The binder covers a mixed surface on a putative MADS-box transcription factor from Asteroideae: the exposed edge of a β-sheet and the helices that flank it. The binder is a 65-residue minibinder with three strands and two helices.

Target sequence: MSNDAYLNNMAQFLIQIELKYIEDVQRRRVCFSKRRSGLMKKAQELAVLCNAEIGVIVFSATGKLYEFASSSIQQIIRRYITSTGAWPDDASRLLAQRAEEVRNLKRDVARLESENRSLKEALERAVSDNQRIIYNNSNMETELTLRPPSWNVALLK

Starting binder: NDYPKILVVIFLPDDVVEELLKDKDTKSEPSKELKEFIRKAEKLSGGPPRFFKNDDGFSFIFFEH

Computed backbone of the complex, before any changes:
């Protein structure tokens, strides 16, 4: 449970950093892209050649996420956390903050979805009541020509 | 931080790590490929590798930027 929350929040952490700097560093982008691509290719080769368990996560300056895992990136990250007893210092602290934020947001989403459904049901009832009132008004007009009712109703519910 | 974020984690059996450390002029293909990977990861991350030895017969190397 807590390890899954950390892995989920690591992905959100990487996505959030993406938004901070969409900057033009064209020269560094070209060099980085070549180095990233070469690293990913080498990781794939090592996974086969050395039977190594490898995980690579790269978040580019342009906001793209690149990843490779010889097995499952989630399993590799979980094993890393288990082995060290802690995520890297800054990432561990930030991940814990994001885990709490994600829990709060999930709670808010669940609440808002429940409210939305309740509002939708109330609206459907109000529309149905309005249609019934319109129908009753039509019947009351017929009865009004014969005898007046005790009230007139254009009820919206 | 205007720079990319990177995390590289490698889990290796202890005997592979010991062979790597023992043979600086290694001619074996797995050792050569591993050294090249470490070099590429160091260039991409901008920092040196960190090594950890687990108690379960594995060691791991990681890079972070």
């Amino acid at each position: 449970m807590s390890n899954d929350a950390y892995l989920n929040n690591m992905a959100q952490f990487l996505i959030q950093i993406e938004l901070k700097y969409i900057e033009d560093v064209q020269r560094r982008r070209v060099c980085f892209s070549k180095r990233r691509s070469g690293l990913m290719k080498k990781a794939q080769e090592l996974a086969v050649l050395c039977n190594a368990e490898i995980g690579v996560i790269v978040f580019s300056a342009t906001g793209k996420l690149y990843e490779f895992a010889s097995s499952s990136i989630q399993q590799i990250i979980r094993r890393y956390i288990t082995s060290t007893g802690a995520w890297p210092d800054d990432a561990s602290r930030l991940l814990a903050q994001r885990a709490e934020e994600v829990r709060n947001l999930k709670r808010d989403v669940a609440r808002l979805e429940s409210e939305n459904r309740s509002l939708k049901e109330a609206l459907e009832r109000a529309v149905s009541d309005n249609q019934r009132i319109i129908y009753n008004n039509s019947n009351m007009e017929t009865e009004l020509t014969l005898r007046p009712p005790s009230w007139n109703v254009a009820l919206l519910k | 931080n205007d720079y990319p974020k990177i995390l590289v984690v490698i889990f290796l059996p202890d005997d592979v790590v010991e062979e790597l450390l023992k043979d600086k002029d290694t001619k074996s293909e797995p050792s050569k490929e591993l050294k090249e990977f470490i070099r590429k990861a160091e260039k991409l991350s901008g920092g040196p590798p960190r090594f950890f030895k687990n108690d379960d017969g594995f060691s791991f190397i990681f890079f972070e930027h």

All structures and outcomes here come from computation, not from experiment. Each variant is built on the incumbent, the best design so far, and compared with it. Swap positions always refer to the binder.

The first variant swaps V to I at position 9 and E to D at position 33, and the predicted verdict is beneficial. On the first strand, I9 keeps the backbone hydrogen bond to target G55 and the packing against I76 and Y80, and its extra carbon reaches W87. On the second helix, the shorter D33 keeps the salt bridge to target K42 and, in this model, sits clear of the like-charged E45. Either swap could be responsible, and both carry forward.

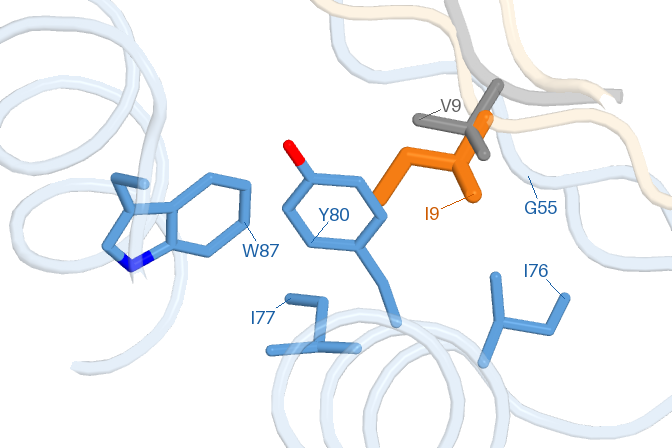
V to I at position 9 beside target G55, I76, Y80 and W87, with the old side chain gray, the new one orange and target residues blue. Dashes in these pictures mark polar contacts in a single prediction; the description keeps to bonds found in a majority of the models.

Under K to T at position 5, F to I at position 37 and E to Y at position 64, predicted binding is impaired. The ring of binder F37 touches target L39, K42, A43, L46 and I54, whereas isoleucine reaches only K42 and L46, and the pose shifts. T5 keeps its backbone bond to target F59, and position 64 makes no steady contact either way. The lost ring is the likeliest cause.

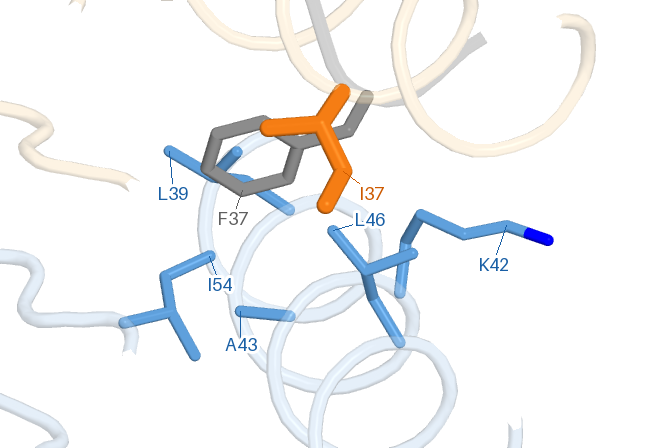
F to I at position 37 with target L39, K42, A43, L46 and I54, the old binder overlaid on the new pose.

Together, I to Y at position 9, F to Y at position 11 and L to I at position 44 make for a far worse predicted binder. No reliable pose emerges. In the incumbent, I9 and F11 flank target Y80, and L44 rests on target F32, R35, R36 and V58. The tyrosines may bring too much bulk and polarity to the strand.

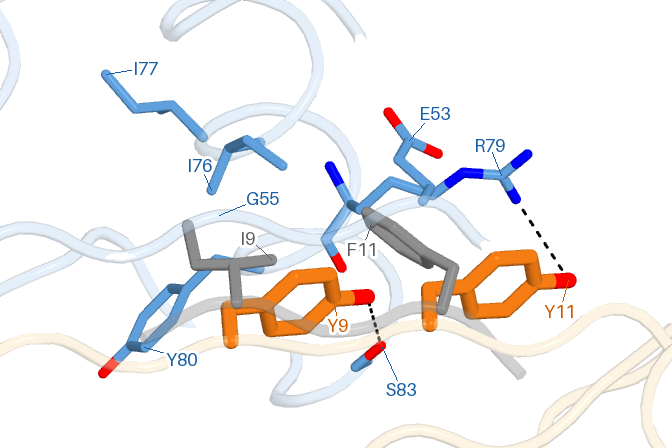
I to Y at position 9 and F to Y at position 11, near target I76, R79 and Y80.

Summed up briefly, K to Y at position 5, I to W at position 6 and L to W at position 7 are predicted to be much worse. The binder has no dependable placement. The original residues pair with the target's sheet, hydrogen bonding to F59 and I57 and packing on V58, W87 and L95. Three consecutive large rings probably crowd this seam.

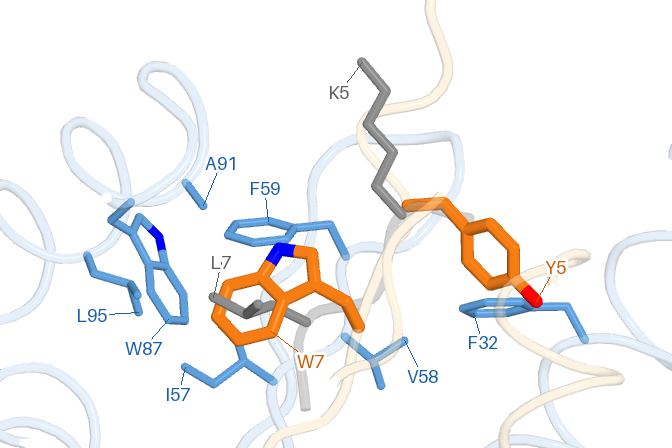
L to W at position 7 and K to Y at position 5, near target I57, F59, W87 and L95.

Swapping V to P at position 8 and F to Y at position 62 strongly destabilizes the modelled complex. The pose becomes uncertain. Binder V8 packs on target V56 from the middle of the pairing strand, while F62 has no steady contact. Proline lacks an amide hydrogen and distorts strands, which makes it the main suspect.

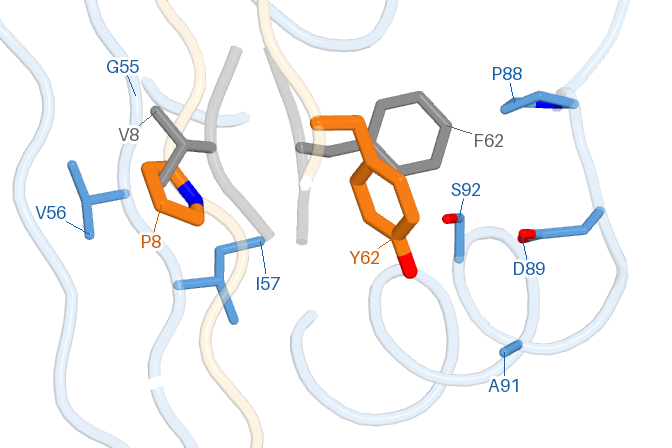
F to Y at position 62 and V to P at position 8, overlaid on the earlier pose near target V56, I57 and P88.

For I to Q at position 6 with E to R at position 29, the computed verdict is strongly detrimental. Binder I6 packs on target V58, but the polar glutamine only grazes it and its neighbors. R29, replacing a residue with no steady contact, merely brushes target L49. The pose shifts and binder I9 loses W87, suggesting that the strand needs a nonpolar side chain at position 6 to sit properly.

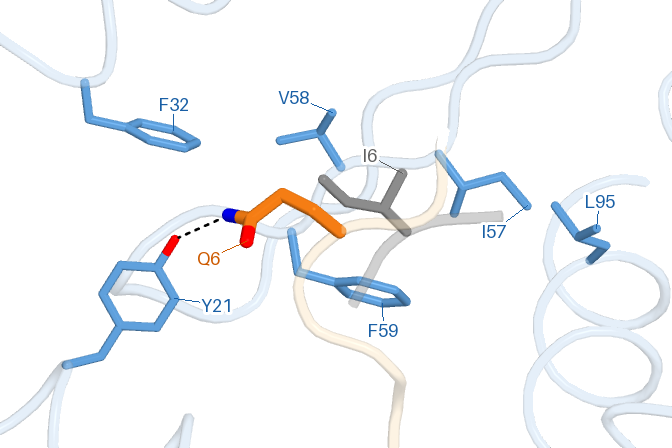
I to Q at position 6 beside target F32, I57, V58 and F59.

With E to I at position 36, A to V at position 41 and F to E at position 60, predicted binding is badly impaired. I36 still touches target K42 but cannot form the glutamate's salt bridge. V41 gains packing on target L39, and E60, where phenylalanine had no steady contact, meets Y80 and hydrogen bonds to S83. These gains come in a shifted pose that costs the first strand its contacts with target W87 and L95, which may outweigh them.

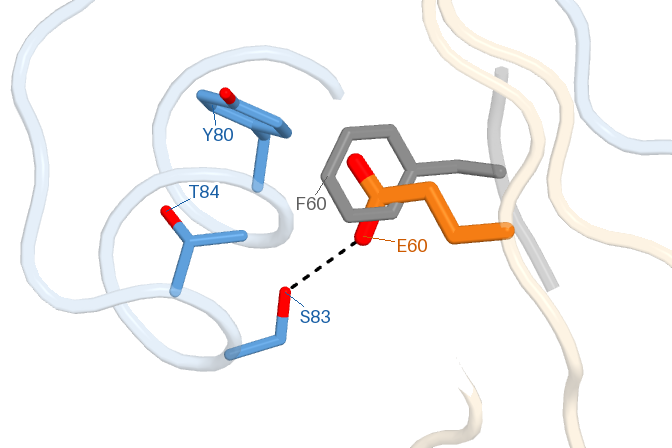
F to E at position 60 with target Y80, S83 and T84, the old binder overlaid on the new pose.

Combining L to I at position 34, F to A at position 37 and N to G at position 54 is expected to give a far worse binder. No convincing pose remains. Binder L34 and F37 both lie on target L46, while N54 only skims S83. Alanine removes the whole ring from position 37, plausibly leaving a hole in the hydrophobic contact.

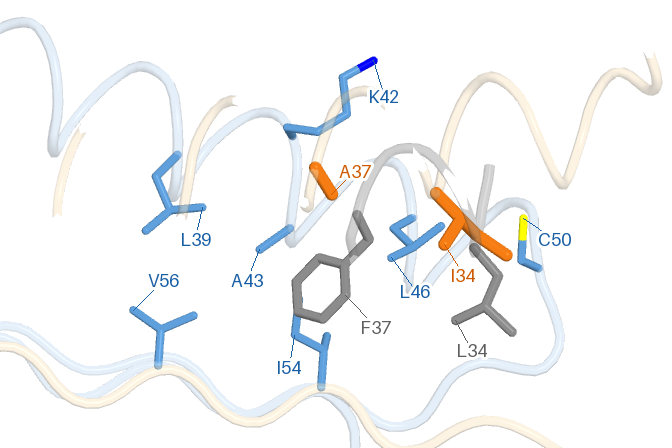
F to A at position 37 and L to I at position 34, near target L39, A43, L46 and I54.

In a word, the prediction for L to V at position 12 with E to F at position 42 is better. Position 12 hardly touches target A52 with either side chain. Binder E42 has no steady contact, but phenylalanine there packs on I17, E18 and Y21 of the target's N-terminal helix, and binder V17 and E18 gain contact with Y6 on that same helix. This added surface probably explains the gain, and both swaps join the incumbent.

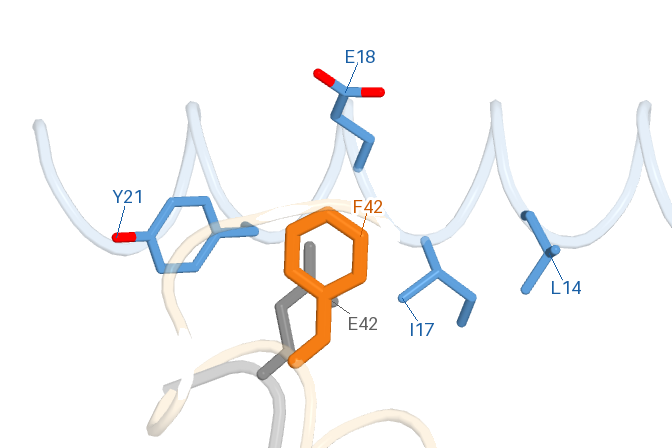
E to F at position 42 with target L14, I17, E18 and Y21, the old binder overlaid on the new pose.

The outcome of I to Y at position 10 and L to W at position 44 is a strongly destabilized complex in the model. The binder finds no clear placement. Its I10 sits against target L46 and I54, and its L44 against F32, R35, R36 and L39. Both sites may lack room for a large ring.

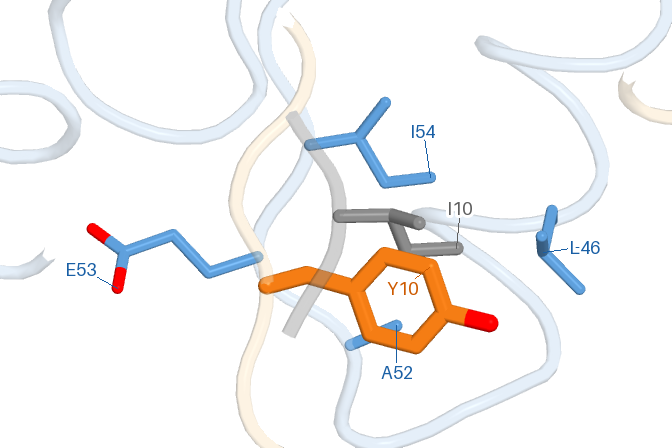
I to Y at position 10, overlaid on the earlier pose near target L46 and I54.

The variant with I to M at position 9, V to L at position 12 and F to M at position 37 is predicted to be highly detrimental. M9 keeps the backbone bond to target G55 but loses W87. M37 leaves the patch around target L39 and L46 for L14, and binder F42 takes its place as the pose shifts. L12 now touches target M10. Flexible methionine may hold these sites less firmly than a branched chain or a ring.

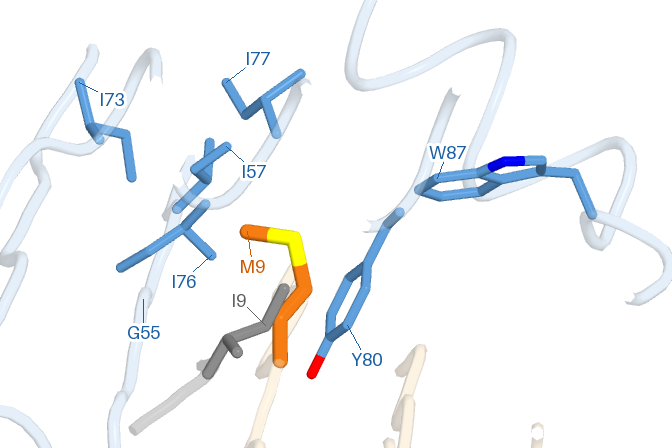
I to M at position 9 among target G55, I57, I76, Y80 and W87.

Under P to D at position 49 and F to P at position 58, modelled binding is severely impaired. The pose cannot be trusted. Binder P49 packs on target L14 from a loop, and F58 only grazes N51 and R79. Aspartate puts a charge at a nonpolar contact, while proline in the third strand may damage the binder's own sheet.

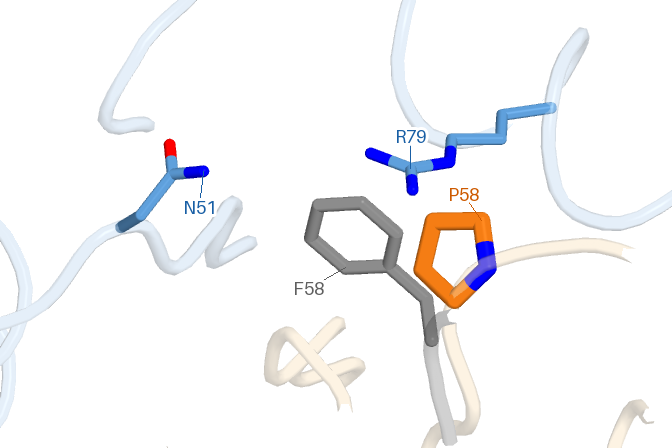
F to P at position 58, overlaid on the earlier pose near target N51 and R79.

Swapping L to R at position 7 and L to I at position 44 makes for a much worse binder in the prediction. R7 keeps its bond and packing with target I57 and gains a salt bridge to D89, but gives up W87, A91 and L94. I44 retains all of leucine's partners and adds V58. The likely lesson is that a salt bridge does not repay the hydrophobic packing lost at position 7.

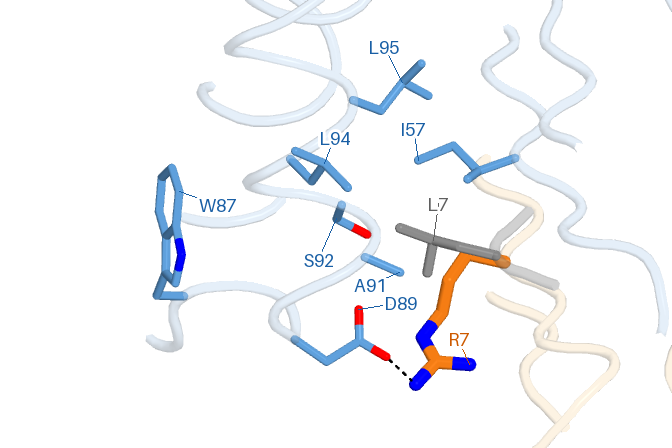
L to R at position 7 beside target I57, W87, D89, A91 and L94.

Taken together, E to L at position 18, D to E at position 33 and A to M at position 41 are predicted to be far worse. No credible pose results. Binder E18 touches target Y6, D33 pairs with K42, and A41 just reaches L39. Since the starting design docks with E33, suspicion falls on the other swaps, perhaps methionine crowding alanine's small space, though the contacts do not settle it.

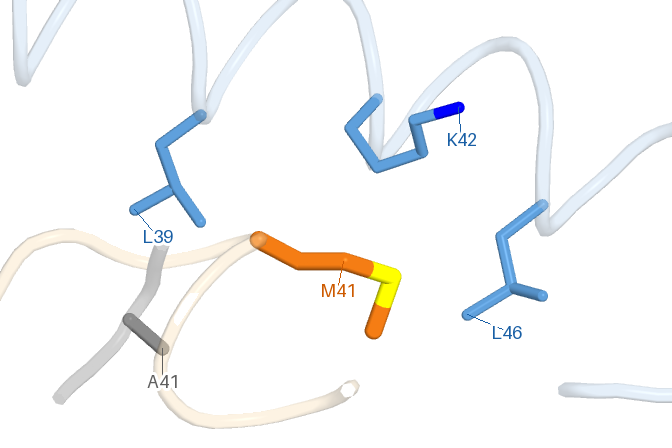
A to M at position 41, overlaid on the earlier pose near target L39, K42 and L46.

I to E at position 10 with F to L at position 37 greatly destabilizes the predicted complex. The binder's placement is unresolved. Both original side chains lie on target L46, so the swaps probably bury a charge and shrink the ring's footprint on the same nonpolar patch.

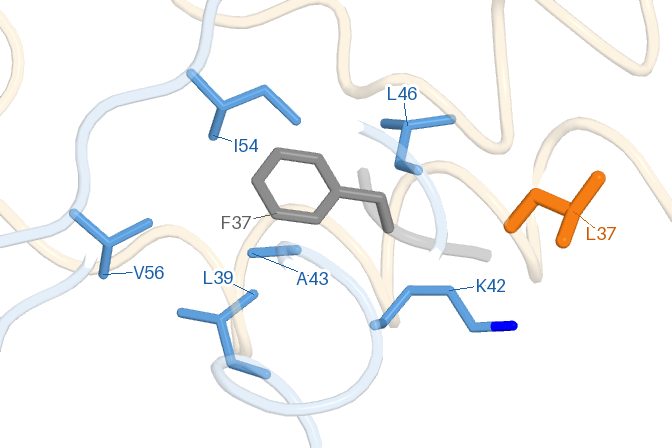
F to L at position 37, overlaid on the earlier pose near target L39, K42, A43 and L46.

For I to A at position 10, K to Y at position 40 and E to N at position 64, the predicted verdict is beneficial. Y40 keeps lysine's contacts with target G38, L39 and K42 and adds R35. N64 makes no steady contact, giving up a hydrogen bond to the backbone of target A91 but also a like-charge approach to D90. A10 loses target L46 and only brushes E53 and I54, yet nearby binder I9 and P13 gain I77 and A52, perhaps because the strand settles closer. No single swap can take the credit, and all three are kept.

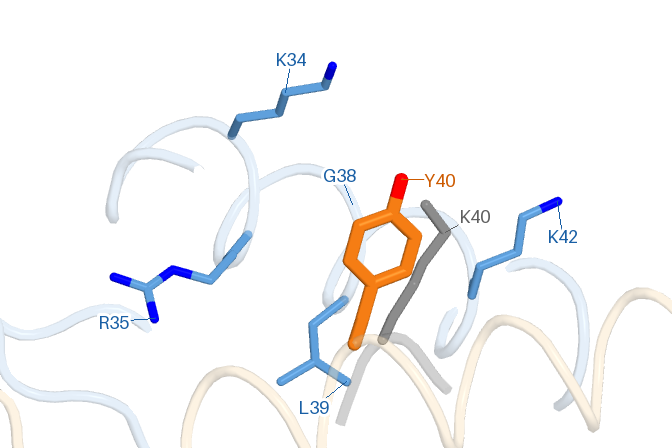
K to Y at position 40 beside target R35, G38, L39 and K42.

This variant is the best overall, with a confidently modelled interface and far better predicted binding than the start. It carries I9, A10, V12, D33, Y40, F42 and N64.

Final binder: NDYPKILVIAFVPDDVVEELLKDKDTKSEPSKDLKEFIRYAFKLSGGPPRFFKNDDGFSFIFFNH

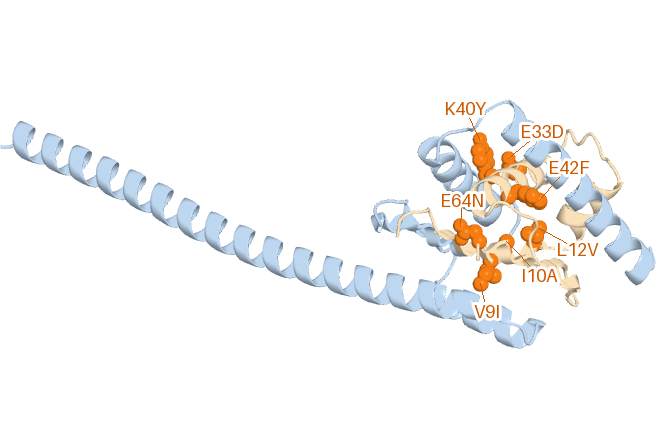
The whole final complex, with the target pale blue, the binder pale orange and side chains that differ from the start as orange spheres.

The predictions favor a binder that extends the target's sheet, with positions 5, 7, 9 and 11 hydrogen bonding to target F59, I57, G55 and E53. That strand suits medium-sized nonpolar side chains at positions 6 to 9, with L7 and I9 reaching target W87, followed by phenylalanine at 11 against Y80. Alanine is enough at position 10.

On the second helix, the models favor F37 against target L39, A43 and L46, leucines at 34 and 44, and acids at 33 and 36 for target K42. Rings at 40 and 42 extend the contact to target R35 and to I17 and Y21. Because swaps always come in groups, each preference is an inference. The predictions argue against prolines inside the strands, added bulk or charge at the packed positions of the pairing strand, and giving up the ring at 37.